Substitutions in a nanobody designed against a viral glutaredoxin domain

The target was a glutaredoxin domain-containing protein from a viral metagenome: MEETFVKPEEKAYTIYSKSGCPNCIKVKNFLQEKKQSFRVIDCDDYLIEDKELFLNIIQQLANKSVKTFPMVFHNGKFVGGFEDTINHFDVLNAFSDTDF

The starting binder was a nanobody: QVQLVESGGGSVQAGGSLRLSCVASGDTSGINRVGWFRQAPGKEREGVAALKIGIGKTYYADSVKGRFTVSLDNAKNTVYLQMNSLKPEDTALYYCAAYNLYYEDGSNPYPTAYWGQGTQVTVSA

In silico complex, binder last:
């Protein structure tokens, strides 16, 4: 898994998603509605292979405890779940004059 | 671990003034911006005014420039929004936010945003 794990995009959103996850659908729809670039990573096979290893890899990338889907990154940095993604988008895009 | 409490909202006639306050408590390490957002019924939340901590640079939505002033009292951990020449279009729930944006030097690698519960501002014609 470590060598085949798809890492977060460096210049876009990345959504780690699984089947049967309503908030995974909500965050995809939100970013699509906002015309943001994002990649969806289907984690079903990772979870079948070794869930504990998958979670360890995600937590190393996020540098914090992460156990619930979706797991959203932006420009390689961990954002959080659906609500965190809305909050992140709103503060990031609040003003036209940005230091970003 | 930052708590934000807004106050100062209310009803006022067009042309009037209000001053919003937001008191921050808790661990503010890593926070590099404070400011005000608003949401009117049926609309998306939008930025109103913000201040970059340290250098004190301010940011305003075009719709409020010249009428609203954001300021910070570091000694009281309080951010203010002075709202003058109020218009019915300014009617909204006003939220205080304490947040960070990415720094190029990597000093703040994780986006963080804390939000208050909001204070209602209603401006009648």
């Amino acid at each position: 898994m470590e060598e085949t794990f798809v890492k977060p995009e460096e210049k876009a959103y990345t959504i780690y998603s699984k089947s049967g996850c309503p908030n995974c659908i909500k965050v995809k729809n939100f970013l699509q509605e906002k015309k943001q670039s994002f990649r969806v990573i289907d984690c079903d096979d990772y979870l079948i292979e070794d869930k504990e290893l998958f979670l360890n890899i995600i937590q190393q990338l996020a540098n914090k405890s992460v156990k619930t889907f979706p797991m959203v990154f932006h420009n390689g940095k961990f954002v959080g779940g659906f609500e965190d993604t809305i909050n992140h988008f709103d503060v990031l895009n609040a003003f036209s004059d940005t230091d970003f | 671990q930052v708590q934000l409490v807004e106050s100062g909202g209310g009803s006022v006639q067009a042309g009037g003034s209000l001053r919003l306050s937001c008191v921050a408590s808790g661990d503010t390490s890593g926070i590099n911006r404070v400011g005000w957002f608003r949401q009117a019924p049926g609309k998306e939340r939008e930025g109103v005014a913000a201040l970059k901590i340290g250098i004190g640079k301010t940011y305003y939505a075009d719709s409020v420039k010249g009428r609203f002033t954001v300021s910070l009292d570091n000694a009281k951990n309080t951010v203010y929004l002075q709202m003058n020449s109020l218009k019915p279009e300014d009617t909204a729930l006003y939220y205080c936010a304490a947040y960070n944006l990415y720094y190029e030097d990597g000093s703040n690698p994780y986006p963080t945003a804390y939000w208050g519960q909001g204070t209602q501002v209603t401006v009648s014609a």

All structures were modeled, so every effect on binding is a prediction rather than a measurement.

Round 1 made L101→I and Y102→F in the binder's CDR3, and the predicted effect was negative. I101 kept leucine's packing against target L92 and added target F100. Y102 had hydrogen-bonded to target H74 and rested against H74, K77 and F100, whereas phenylalanine, lacking the hydroxyl, made no stable contact. Neither substitution could be blamed individually, and the starting design remained the incumbent.

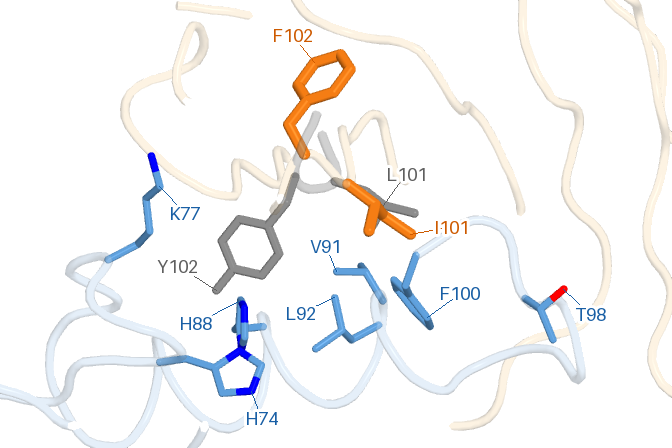
L101→I and Y102→F near target H74, K77, L92 and F100, with old side chains gray, new ones orange and target residues blue. Here and below, any dashes link polar atoms that lie close in one sampled model; the text follows the consensus of the predictions, so the two can differ.

Round 2 tested Y102→D, which made binding more likely, by the model, and was carried forward. Aspartate kept none of the tyrosine's contacts, but binder N108 gained hydrogen bonds to target L61 and N63 and packing against K77. Binder Y110 left target N63, and binder P111 left target H88. The benefit probably came indirectly, through a rearranged CDR3.

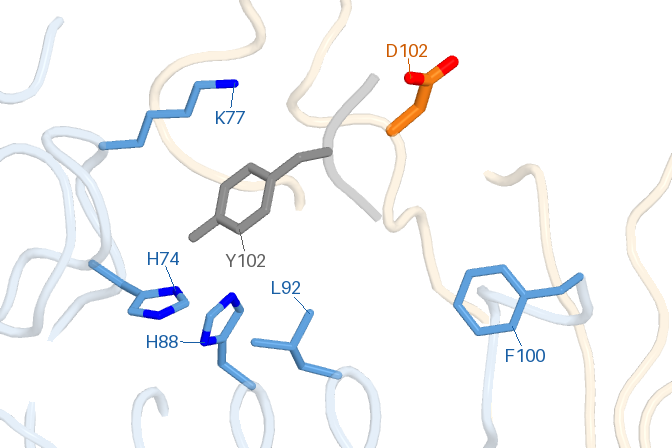
Y102→D with target H74, K77 and F100.

Round 3 combined R33→F in CDR1 with L101→F and G106→P in CDR3. The predicted effect was strongly negative. In the incumbent, R33 had no lasting contact, L101 lay against target V91 and L92, and G106 grazed target K77. The variant could not be placed reliably, so neither aromatic bulk nor a stiffer loop could be identified as the cause.

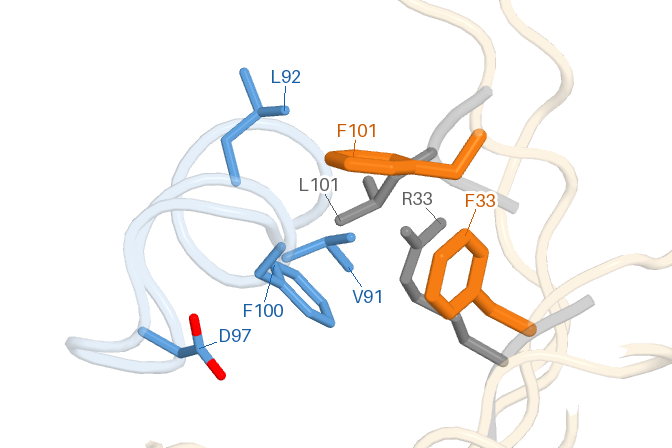
L101→F and R33→F with target V91, L92, D97 and F100.

In round 4, the CDR3 substitutions L101→I, Y103→R and N108→G left the nanobody less likely to bind, by the model. I101 added packing against target F100, which R103 only brushed. N108 had hydrogen-bonded to target L61, N63 and F78, whereas glycine offered just a backbone hydrogen bond to K77. The pose shifted and binder P109 left target N63, K64 and F78, suggesting a loosened loop.

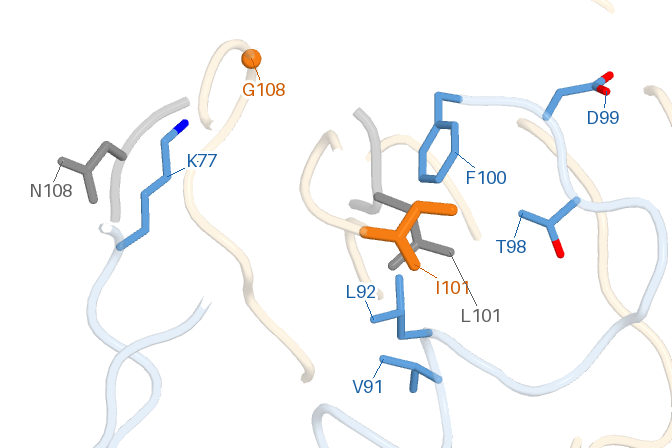
N108→G and L101→I with target K77, V91, L92 and F100, the old binder overlaid on the new pose.

Round 5 paired Y103→N with Y110→R in CDR3, with a strongly negative predicted effect. Y103 had been marginal, but Y110 had packed against target H74, K77, V79 and H88 and hydrogen-bonded to the backbone of H74 and F78. Neither replacement held a contact. Arginine probably filled the ring's site poorly, and may have been repelled by target K77, although it was not tested alone.

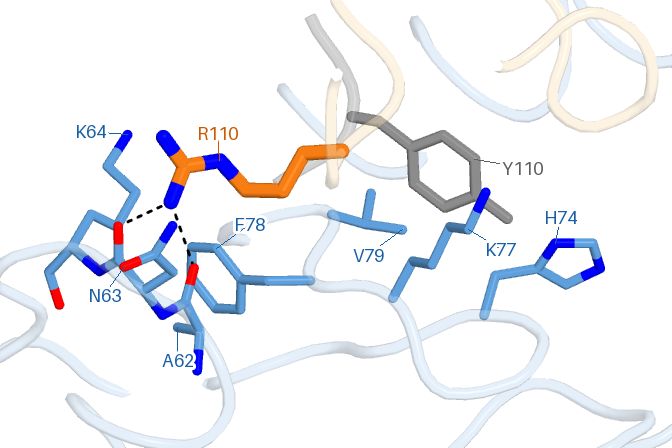
Y110→R with target H74, K77, F78 and V79.

Round 6 changed only A50→L in CDR2, and binding became far less likely, by the model. The alanine had sat against target F95, and the variant had no dependable pose. A methyl group may be about all that fits beside that ring.

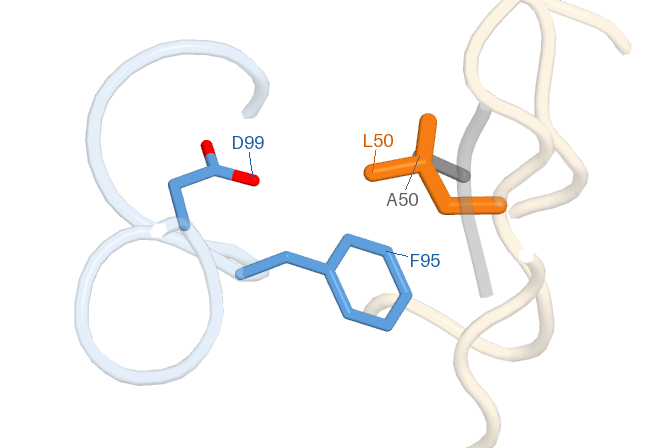
A50→L with target F95 and D99.

Round 7 isolated Y103→R, whose predicted effect was negative. Where tyrosine had skimmed target K77 and L92, arginine packed against target F100 and hydrogen-bonded to its backbone. However, binder N108 lost its hydrogen bonds to target L61 and N63. The local gain apparently did not repay the disturbance further along CDR3.

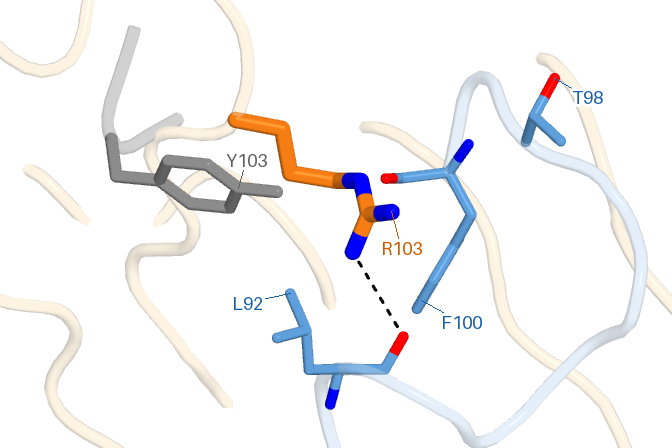
Y103→R with target L92, T98 and F100, the old binder overlaid on the new pose.

Round 8 introduced Y59→F in CDR2 with G106→T and P109→A in CDR3. The predicted effect was roughly neutral, and the incumbent stayed. F59 preserved the ring packing against target F95 and added D99. T106 made no stable contact, and A109 kept target F78 but lost N63 and K64. Binder N108 exchanged several contacts for others, and binder S107 gained a backbone hydrogen bond to target K77, so gains and losses may have balanced.

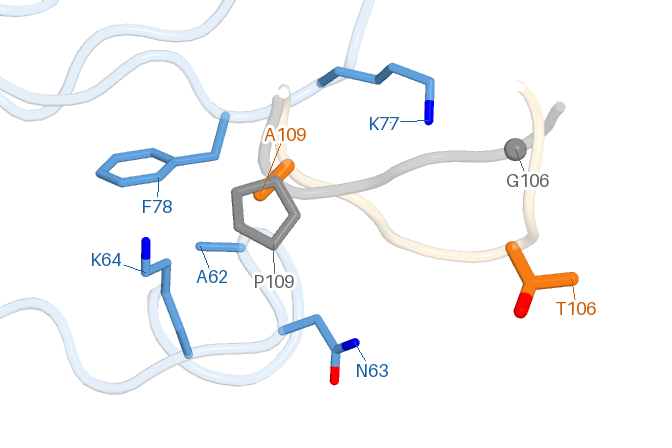
P109→A and G106→T with target N63, K64, K77 and F78.

With L101→Y, S107→V and P109→W in CDR3, the round 9 variant was far less likely to bind, by the model. Y101 kept target L92 but lost V91, V107 stayed at the fringe of target K77, and W109 met the same residues as proline had. Binder N108 lost contacts with target N63, K77 and F78. Together, the larger side chains may have distorted the loop.

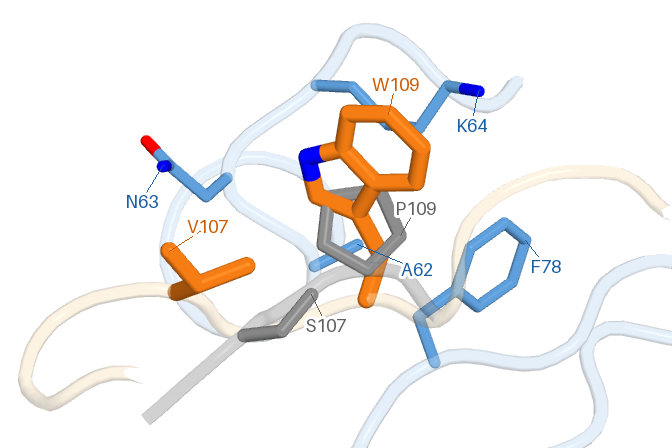
P109→W and S107→V with target A62, N63, K64 and F78.

Round 10 made R33→S in CDR1 and Y99→F in CDR3. The predicted effect was positive, and both joined Y102→D in the incumbent. S33 packed against target F100, where arginine had lacked a partner. Binder F99 kept target V91 and added F95 and F100, while binder F37 and A50 also gained packing on this aromatic pair. Removing a charge and a hydroxyl plausibly suited the nonpolar patch, though their contributions were not separated.

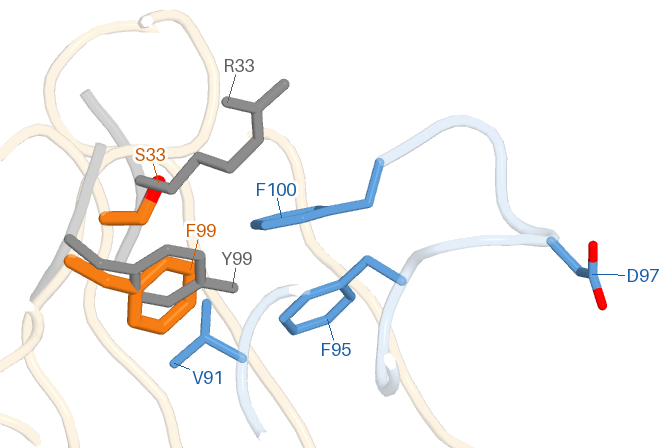
Y99→F and R33→S with target V91, F95 and F100.

Round 11 tested K52→R in CDR2 with Y110→Q in CDR3, and the predicted effect was strongly negative. K52 had lain against target F100, and Y110 still occupied its site among target H74, K77, V79 and H88. No reliable complex emerged. As in round 5, loss of the ring was a plausible but unisolated cause.

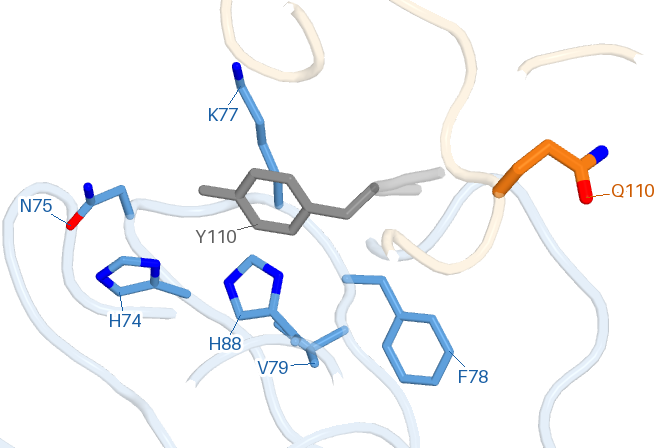
Y110→Q with target H74, K77, V79 and H88, the variant overlaid on the earlier pose.

In round 12, S33→Y in CDR1 with S107→G and P111→N in CDR3 made binding less likely, by the model. Y33 kept serine's contact with target F100, G107 lost a slight touch on target K77, and neither residue at binder position 111 engaged the target. The pose moved, giving binder K57 salt bridges to target D97 and D99 but taking binder F37 off target F95 and binder A50 and K52 off target F100. These contacts did not clearly explain the result.

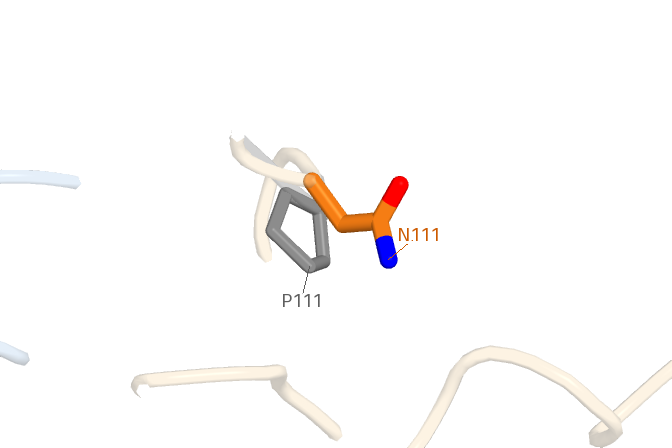
P111→N, with no target residue near enough to be drawn.

Round 13 combined A50→F and Y59→T in CDR2 with L101→P in CDR3, for a strongly negative predicted effect. All three original residues had packed against target F95, and the variant's placement was too uncertain to interpret. Crowding at binder position 50 would agree with round 6, but the lost ring or proline's backbone constraint could also have contributed.

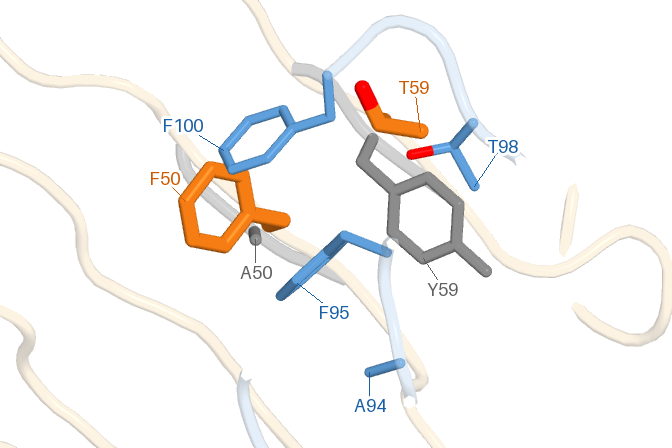
Y59→T and A50→F with target A94, F95, T98 and F100, the variant overlaid on the earlier pose.

Round 14 repeated S33→Y and P111→N, now with A113→S in CDR3. This variant was more likely to bind, by the model, and became the incumbent. Y33 lay against target F100, N111 gained packing against target H88, and S113 grazed target N87 much as alanine had. The pose shifted, with the same packing losses as in round 12, while binder K57 formed a salt bridge to target D99 and binder Y59 reached target D97 and D99. The reversal from round 12 could reflect adding S113, keeping S107 or both, perhaps by positioning N111.

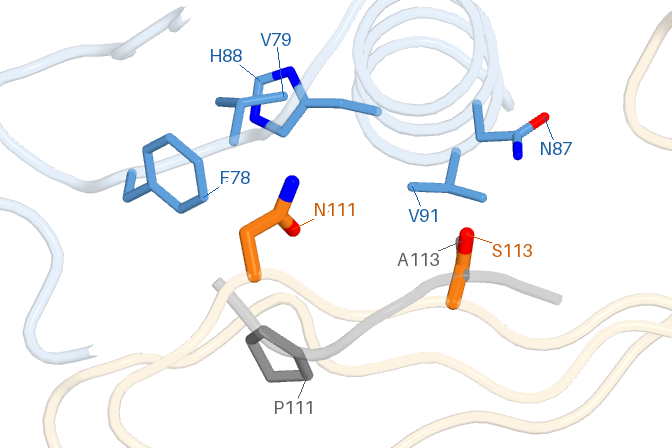
P111→N and A113→S with target N87, H88 and V91.

Round 15 made K57→R in CDR2 and L101→W in CDR3, and the predicted effect was strongly negative. Despite keeping the charge, R57 lost the salt bridge to target D99. W101 retained target V91 and L92 but traded F100 for H88. In the shifted pose, binder N111 lost target H88 and binder Y103 lost target K77, suggesting that the large indole displaced its neighbors.

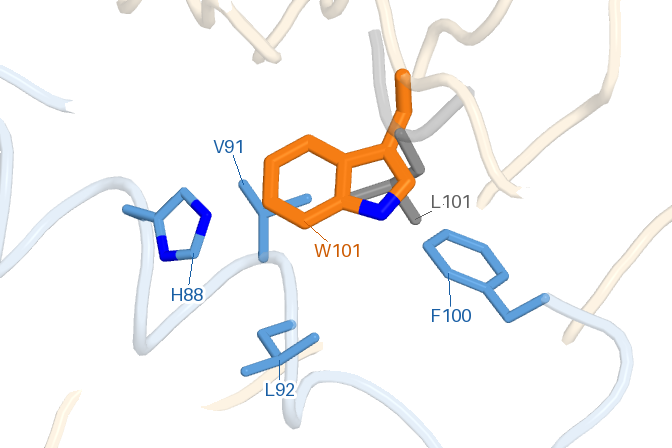
L101→W with target H88, V91, L92 and F100.

Round 16 placed F99→L, P109→L and S113→G in CDR3, leaving the nanobody less likely to bind, by the model. L99 kept target V91 but lost F100, L109 met target H88 where proline had brushed N63, and G113 made no stable contact. The pose moved, costing binder L101 its packing against target L92 and binder Y110 its hydrogen bond to target N63. Poorer coverage of the nonpolar patch may have contributed.

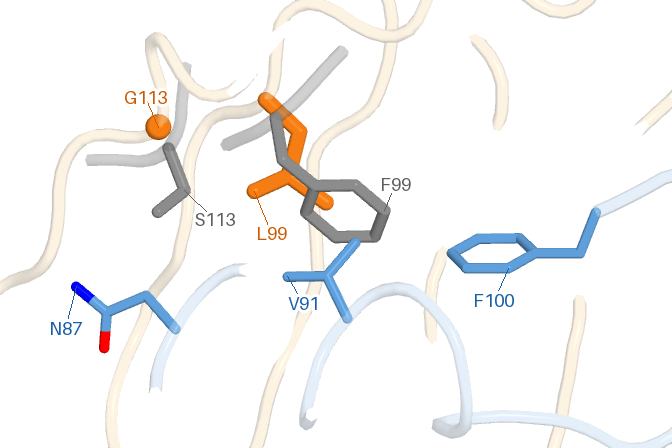
F99→L and S113→G with target N87, V91 and F100.

The best design was that of round 14, which was far more likely to bind than the start, by the model. It carried R33→Y, Y99→F, Y102→D, P111→N and A113→S: QVQLVESGGGSVQAGGSLRLSCVASGDTSGINYVGWFRQAPGKEREGVAALKIGIGKTYYADSVKGRFTVSLDNAKNTVYLQMNSLKPEDTALYYCAAFNLDYEDGSNPYNTSYWGQGTQVTVSA

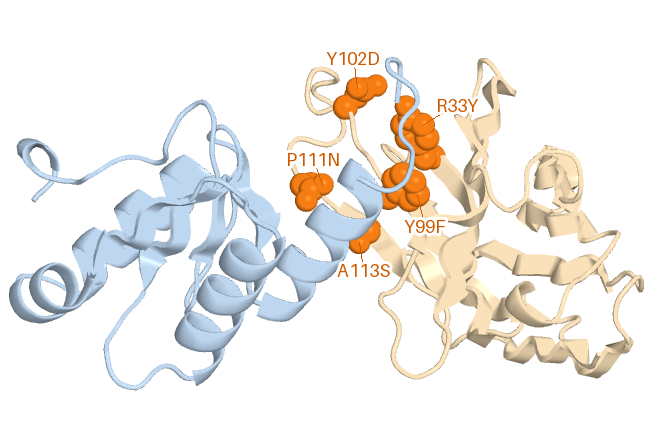
The final complex, with the target pale blue, the binder pale orange and side chains differing from the start as orange spheres.

Overall, the predictions favored a nonpolar, largely aromatic surface over target V91, L92, F95 and F100, supplied by binder Y33, F37, Y59, F99, L101 and W115, with a small A50 against target F95. Complementary charges accompanied it, pairing binder E44, R45 and K57 with target K34, D90 and D99, respectively, although the framework positions were never varied. In CDR3, the favored design set Y103 against target K77, Y110 against target N63 and K64, and N111 against target H88, and it carried aspartate at 102 without a direct contact.

The predictions disfavored leucine at binder position 50 and arginine at 103, each tested alone. Every variant replacing binder L101 or Y110 also lost ground, as did those exchanging K52 or K57 for arginine, though always alongside other substitutions. Added bulk near target F95, and new contacts gained at the expense of the rest of CDR3, appeared best avoided.